# Shaping a nanobody against a C-type lysozyme inhibitor domain

The target is a C-type lysozyme inhibitor domain-containing protein from Alphaproteobacteria, and the sequence shown may be just one domain of it. The site is a set of strands and their adjoining loops, bearing charged, polar and hydrophobic side chains.

Target sequence: MRTPEIRSLFQNALLLAAASYLLAGCDELTRFTQERYECGNNPNGLVEIDFREFKKGSEAAVTFTDETIKMPIIESSDERFTLASQGLIVRVDRGSGTIRLTRGTSYRNVKCKKSKFRM

Starting nanobody (VHH, 119 residues): QVQLQESGGGLVQAGGSLRLSCAASGIILSANNAAWYRQTPGKQRERIAIITRGGTAGYVDSVKGRFTISRDDAKNTMYLQMNSLIPEDTAVYYCNLRTLSGRRIDDFWGRGTQVTVSS

Here is the predicted structure of the unmutated complex.
Amino acid sequence: MRTPEIRSLFQNALLLAAASYLLAGCDELTRFTQERYECGNNPNGLVEIDFREFKKGSEAAVTFTDETIKMPIIESSDERFTLASQGLIVRVDRGSGTIRLTRGTSYRNVKCKKSKFRM
Amino acid sequence: QVQLQESGGGLVQAGGSLRLSCAASGIILSANNAAWYRQTPGKQRERIAIITRGGTAGYVDSVKGRFTISRDDAKNTMYLQMNSLIPEDTAVYYCNLRTLSGRRIDDFWGRGTQVTVSS
């Protein structure tokens, strides 16, 4: 009884560490929530924006009808993502799914559907 | 191993229709963004239609209203319905799958199928 209890405490510590590692591993396998914005037919040709990571400096995939480009996140908050590359600014309202595409002094809004995924 | 097999190409009169098929094996088509590209001699391959894994379709202006991309998940097959064909549609048509596994983007390509539109 006492020897099994001592082994049980040690085994419980190993199981807790293994469970913590497995839970962390499961979190890594499932990953944090991915966000995707799917845009219906629109004159700007924007089809999808796919966020696999949310922090500033990470890249999102921006899919137009004729090309897909990676754009760095330059602002990230609970309310908004901002992407910028080569004279294009993409501002994502995370609450409404409205995407603002800006080039120079001109902008267009595109209404898109937000989806969240476990990875 | 991943394989994409195009079929349905051929010779057709202007104003006619063709349906291209892309059968996928070794990869789940509906779990990835899928697209049709075409290439004429001396030009770069261009994307003309895309269907996202969420089912959103997008088209370049030159084919919008005439071409329809779709997929049959049970058959693991993507289609391009091509109506009102014109001689300018003459090209080799390629199917493409773009995987979005984590931060990595990989492209898989078929071997292509020739479409020739006679006047």

All structures and binding outcomes here come from computational prediction, and none is measured in an experiment. Residues are numbered sequentially along each chain, not by an antibody scheme. Substitutions are always in the binder, and each step is made on the running best and compared with it.

## Step 1

Q: What does G58L do in CDR2?

A: It is predicted to diminish binding. Binder G58 only grazes target V47 and T65, and with leucine there the model finds no reliable pose. A branched side chain may lack room among the present neighbors. Glycine stays.

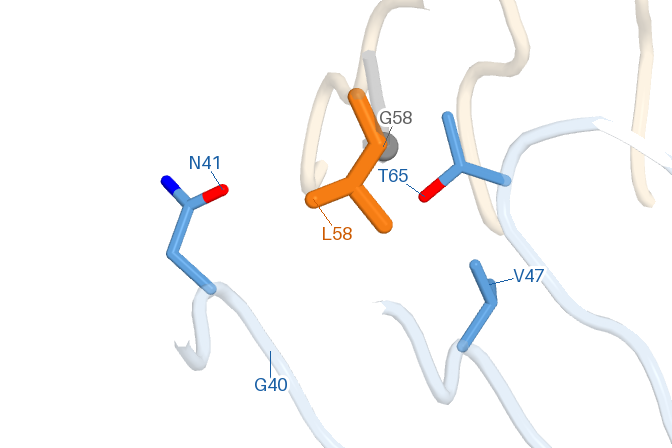
G58L near target G40, N41, V47 and T65, with the old side chain gray, the new one orange and target residues blue. Throughout, dashed lines are the polar contacts of just the one model drawn; some don't hold up in repeat predictions, and the text doesn't count them.

## Step 2

Q: How does N32A in CDR1 fare?

A: Predicted affinity is higher, and N32A joins the running best. Neither asparagine nor alanine makes lasting contact with the target, so the contacts do not explain the gain.

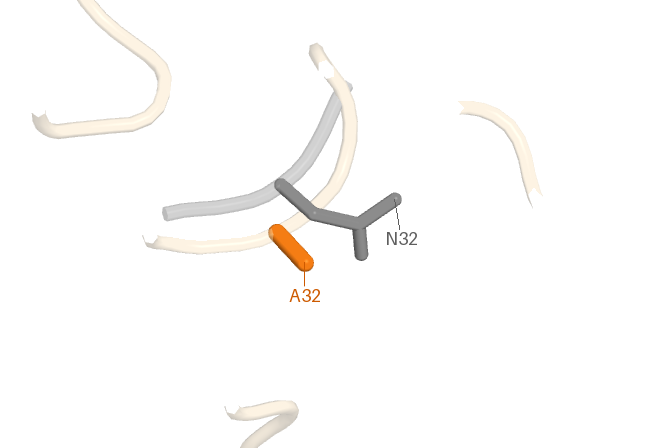
N32A, with no target residue close enough to draw.

## Step 3

Q: What follows from R103A in CDR3?

A: The modelled interaction gets stronger, and R103A is kept. In the running best, binder R103 offers only a backbone hydrogen bond to target K70. Alanine retains it and also nestles against target E59, A60 and K70. A methyl group probably fits better than a long cationic chain beside that lysine.

Binder R47, R98 and S101 gain hydrogen bonds to the target's T65 backbone, T68 and R52, respectively. Binder R47 stops packing against target T65, and binder T52 loses its bond to target E38.

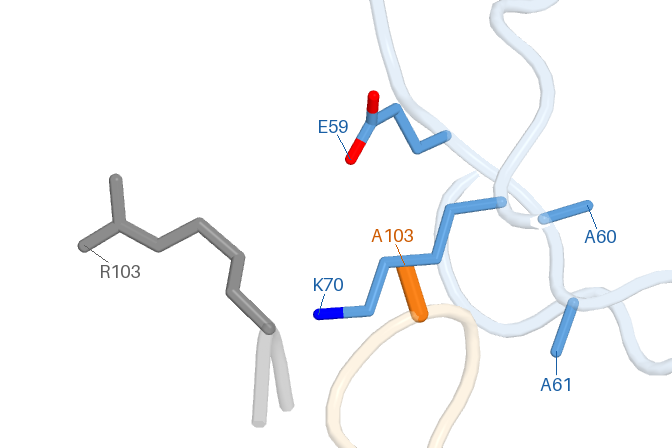
R103A near target E59, A60, A61 and K70, with the old binder laid onto the new pose.

## Step 4

Q: What is the effect of L100F in CDR3?

A: The variant is less likely to bind, by the model, and is dropped. Binder L100 lightly touches target Q34, E48, D50 and A61, while phenylalanine only brushes target D50 and R52. New hydrogen bonds form elsewhere, but those from binder R98 and S101 go, along with the packing of binder A103 on target E59. The ring may be too bulky for the loop to sit as before.

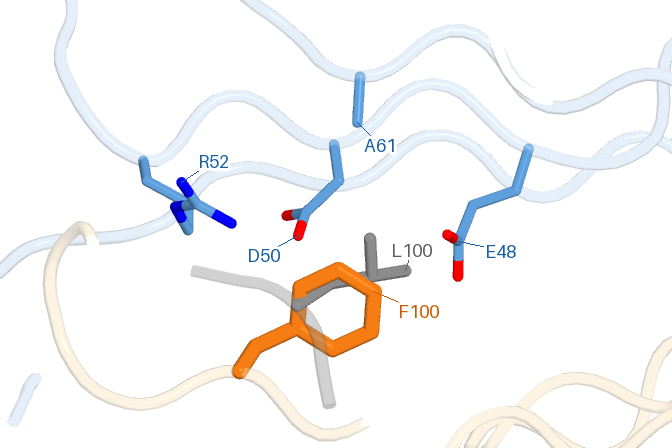
L100F beside target E48, D50, R52 and A61.

## Step 5

Q: What happens with A103E?

A: Predicted affinity is lower, so alanine stays. Glutamate makes only glancing contact with target E59 and K70, giving up alanine's packing and backbone bond. The hydrogen bonds from binder R98 and S101 also disappear. It forms no salt bridge with the lysine, and the target's acidic E59 may repel it.

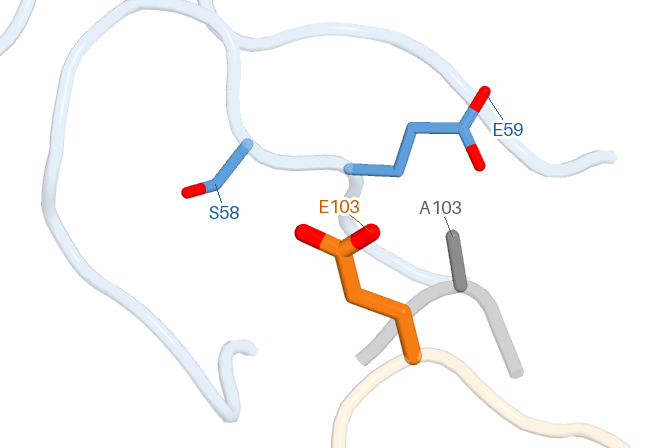
A103E near target S58 and E59, with the old binder laid onto the new pose.

## Step 6

Q: How does the model respond to I50Y in CDR2?

A: The modelled interaction gets much weaker, and I50Y is discarded. Binder I50 rests against target V47, a natural hydrophobic pairing, whereas the tyrosine variant has no dependable pose. The larger ring and its hydroxyl probably do not fit that space.

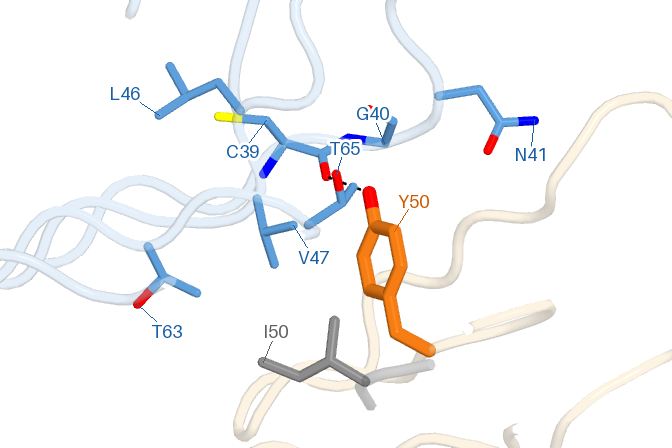
I50Y among target C39, G40, N41, L46, V47, T63 and T65.

## Step 7

Q: What does G58M do?

A: It is predicted to diminish binding sharply and is not kept. Binder G58 just reaches target T65, and methionine leaves the complex without a convincing pose. As with leucine, the present surroundings seem unable to take a large side chain.

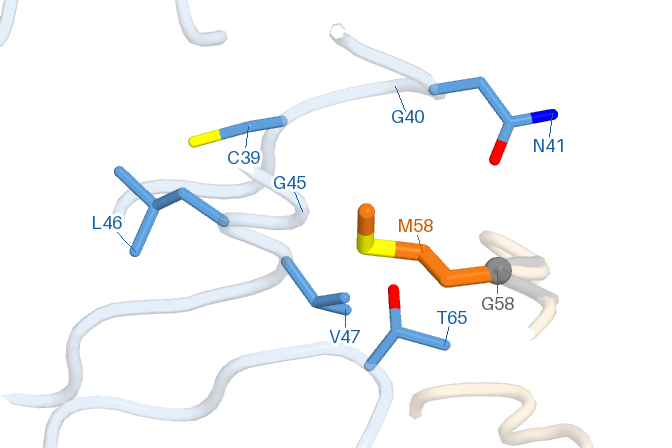
G58M laid onto the earlier pose, near target G40, N41, G45, L46, V47 and T65.

## Step 8

Q: What comes of I50W+G58S+I105D, across CDR2 and CDR3?

A: This variant is far less likely to bind, by the model, and all three are dropped. Beforehand, binder I50 leans on target V47, binder G58 skims target T65, and binder I105 lies against target K70. Afterward no pose is trustworthy. Tryptophan could crowd the interface and aspartate removes a hydrophobic contact, but no single substitution can be blamed.

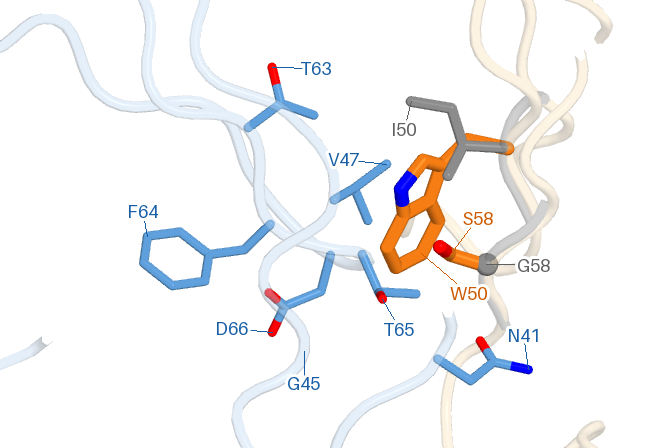
I50W and G58S laid onto the earlier pose, near target N41, V47, T63, T65 and D66.

## Step 9

Q: How does N33D+T52Q+G102L, one in each CDR, turn out?

A: Predicted affinity is much lower, and the running best stands. In it, binder N33 hydrogen-bonds to target E48, binder T52 grazes target E38 and V47, and the backbone of binder G102 bonds to target D50. The variant cannot be placed with confidence. Aspartate would face an acidic partner and the other two add bulk, but their effects cannot be separated.

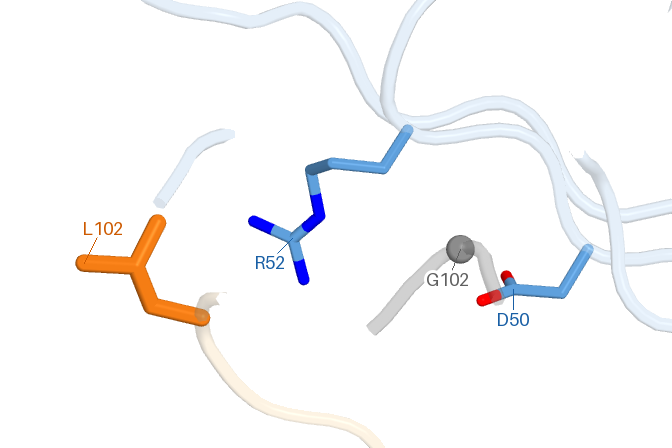
G102L laid onto the earlier pose, near target D50 and R52.

## Step 10

Q: What does G102E do by itself?

A: The modelled interaction gets weaker, so glycine remains. Its backbone bond to target D50 gives way to a faint contact between glutamate and target R52. Despite new bonds elsewhere, binder R98 and S101 lose theirs, and binder A103 leaves target E59. Glycine probably lets the loop approach closely, in a way that a side chain, particularly an acid near target D50, prevents.

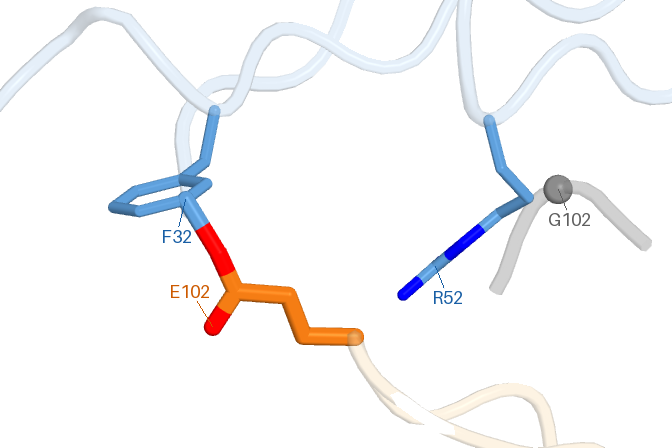
G102E near target F32 and R52, with the old binder laid onto the new pose.

## Step 11

Q: What is the result of R53S in CDR2?

A: It is predicted to diminish binding and is set aside. Binder R53 forms salt bridges with target E48 and D50 while lying against the similarly charged target R36. Serine hydrogen-bonds to that arginine instead, but the salt bridges vanish, as do hydrogen bonds from binder R47, R98 and S101. Attraction to the acids appears to outweigh the nearby repulsion.

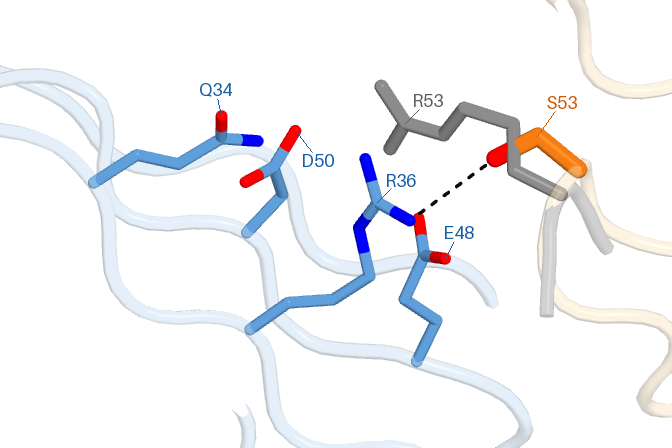
R53S beside target Q34, R36, E48 and D50.

## Step 12

Q: Where does A103G lead?

A: The design is less likely to bind, by the model, and alanine is retained. Glycine keeps none of alanine's steady contacts with target E59, A60 and K70, and the bonds from binder R98 and S101 are lost too. The methyl group probably both fills a small space and steadies the loop.

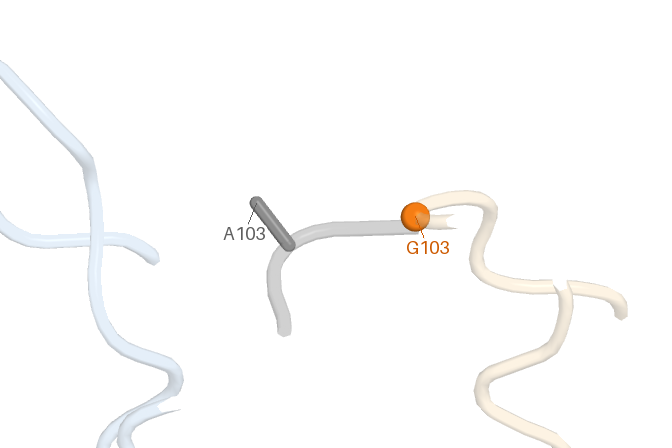
A103G, with the old binder laid onto the new pose and no target residue close enough to draw.

## Step 13

Q: What does A31S+T52G+G58M do in CDR1 and CDR2?

A: The combination is predicted to boost binding and becomes the running best. Where glycine only skimmed target T65, binder M58 now packs against target G45, L46, V47 and T65. Binder G52 still grazes target V47 but no longer target E38, and binder position 31 has no lasting contact either way. Binder T56 settles against target G40 and N41, and binder L100 against target D50, while binder R47 loses its bond to the target's T65 backbone.

G58M alone lowered predicted affinity sharply in this same background, so its effect depends on the accompanying substitutions. Removing the threonine side chain plausibly lets CDR2 shift to accommodate methionine, though a role for A31S cannot be excluded.

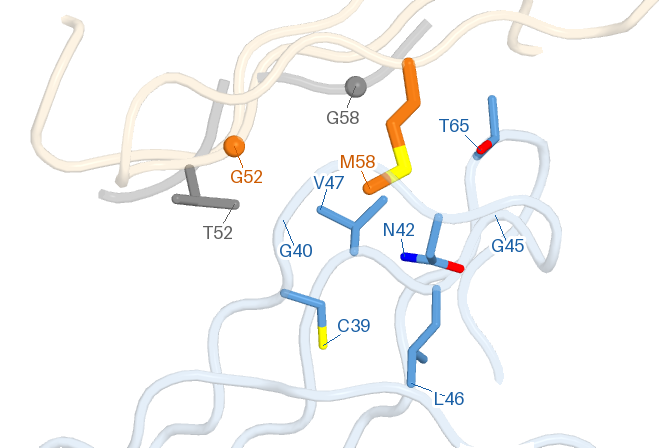
G58M and T52G near target C39, G40, G45, L46, V47 and T65.

## Step 14

Q: How does L100V compare?

A: Predicted affinity is higher, and valine is carried forward. Both residues sit against target D50. With valine, binder I105 gains packing on target A61, while binder A103 gives up packing on target K70. Taken with L100F, this suggests that a compact side chain helps CDR3 settle onto the strands.

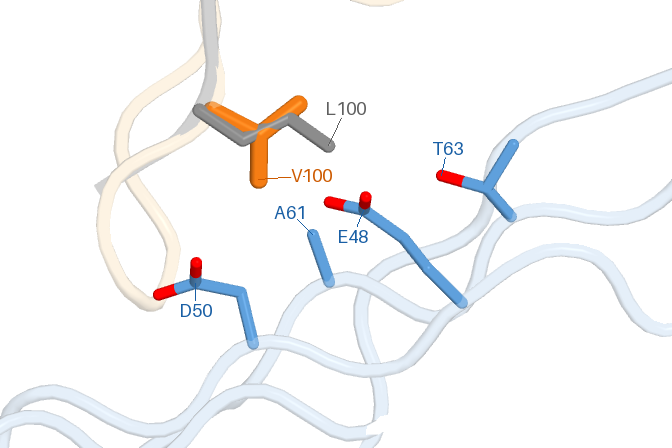
L100V beside target E48, D50, A61 and T63.

## Step 15

Q: What happens with A103I?

A: The modelled interaction gets much weaker, so alanine stays. Isoleucine keeps the contact with target E59 and the backbone bond to target K70, and adds packing on that lysine. However, binder G102 loses its backbone-to-backbone bond with target A61, and binder I105 comes away from target A61 and K70. The extra bulk seems to prop its neighbors off the surface.

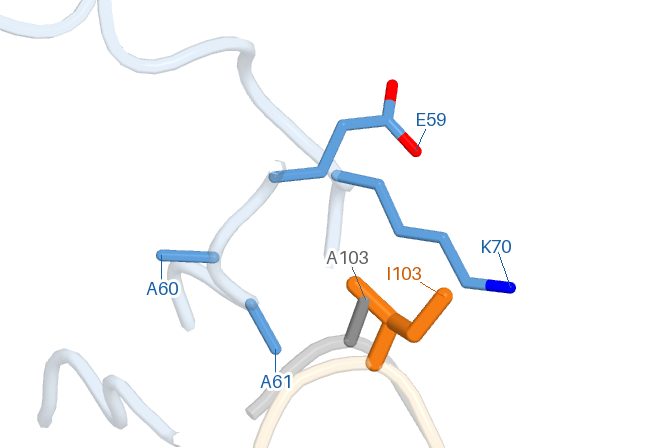
A103I beside target E59, A60, A61 and K70.

## Step 16

Q: What does the charge reversal R53E do?

A: Predicted affinity is far lower, and arginine is kept. Binder R53 bridges to target E48 and D50, whereas glutamate yields no credible pose. It could in principle pair with target R36, but repulsion from the acids probably dominates.

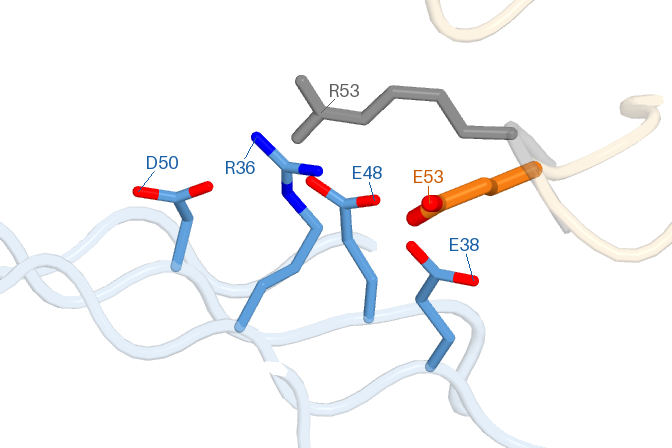
R53E laid onto the earlier pose, near target R36, E38, E48 and D50.

## Step 17

Q: How does G102Y fare?

A: The variant is much less likely to bind, by the model, and is dropped. The backbone of binder G102 bonds to target D50 and to the backbone of target A61, and with tyrosine no reliable pose emerges. Since an uncharged replacement also fares poorly, the constraint is probably space or backbone shape.

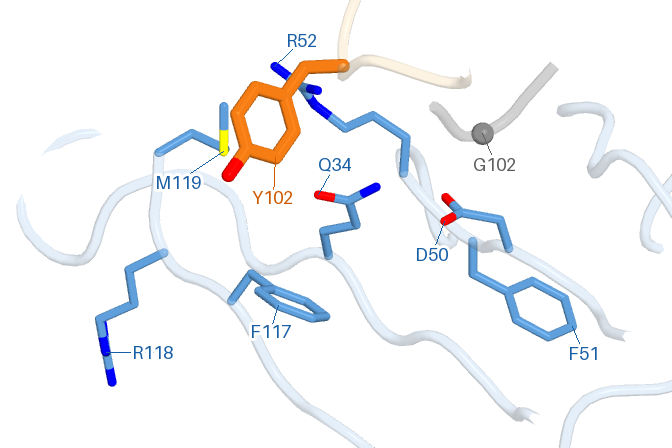
G102Y laid onto the earlier pose, near target Q34, D50, F51 and R52.

## Step 18

Q: What is the effect of G54P in CDR2?

A: It is predicted to diminish binding greatly, so glycine remains. Binder G54 makes a backbone hydrogen bond to target E38, and the proline variant has no dependable pose. Proline lacks the amide hydrogen for such a bond and restricts the loop's shape, either of which could explain the result.

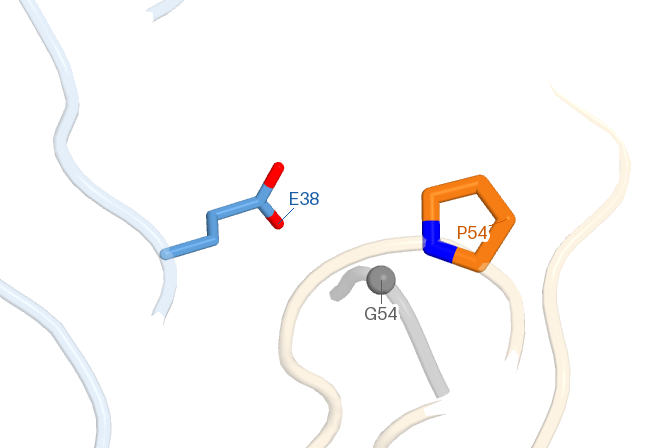
G54P beside target E38.

## Step 19

Q: What comes of I28T+L29I+R98T, in CDR1 and CDR3?

A: The modelled interaction gets stronger, and all three are kept. Binder positions 28 and 29 have no steady target contact before or after. Binder R98 hydrogen-bonds to target T68, which threonine does not, and binder I105 now packs against that residue. The shorter side chain may make way for the isoleucine, but the gain cannot be assigned to one substitution.

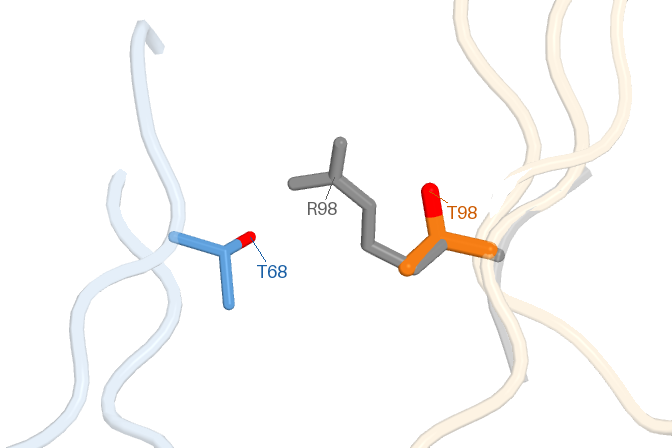
R98T near target T68.

## The resulting design

The overall best carries I28T+L29I+A31S+N32A+T52G+G58M+R98T+L100V+A103 in place of R103 (R103A). Its predicted affinity is far higher than the starting nanobody's, and its interface is modelled with confidence.

Final sequence: QVQLQESGGGLVQAGGSLRLSCAASGITISSANAAWYRQTPGKQRERIAIIGRGGTAMYVDSVKGRFTISRDDAKNTMYLQMNSLIPEDTAVYYCNLTTVSGARIDDFWGRGTQVTVSS

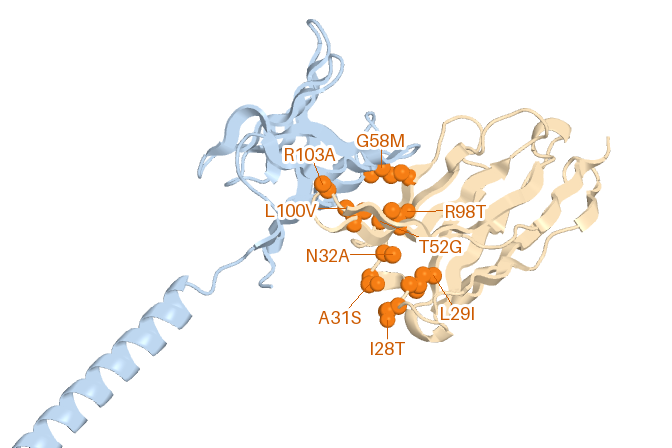
The whole final complex, with the target pale blue, the binder pale orange and side chains that differ from the start as orange spheres.

## What this target wants from a binder

In CDR2, the predictions favor arginine at binder position 53, pairing with target E48 and D50, and glycine at 54. Binder I50 and M58 provide hydrophobic packing around target V47 and T65, although methionine is favored only alongside G52 and S31. Binder T56 covers target G40 and N41.

In CDR3, they favor compact residues: binder V100 against target D50, G102 with its backbone bonded to target D50 and A61, and A103 against target E59. Binder S101 bonds to target R52, and binder I105 lies across target A61, T68 and K70. The binder's framework R47 bonds to the target's F64, T65 and E67 backbone and to target T68. Neither R47, T56 nor S101 is varied, and I105 never alone, so their preferences remain open.

The predictions disfavor aromatic rings at binder positions 50, 100 and 102, glutamate at 53, 102 and 103, and proline at 54. They also disfavor going larger or smaller than alanine at 103, and a large side chain at 58 with its neighbors unchanged.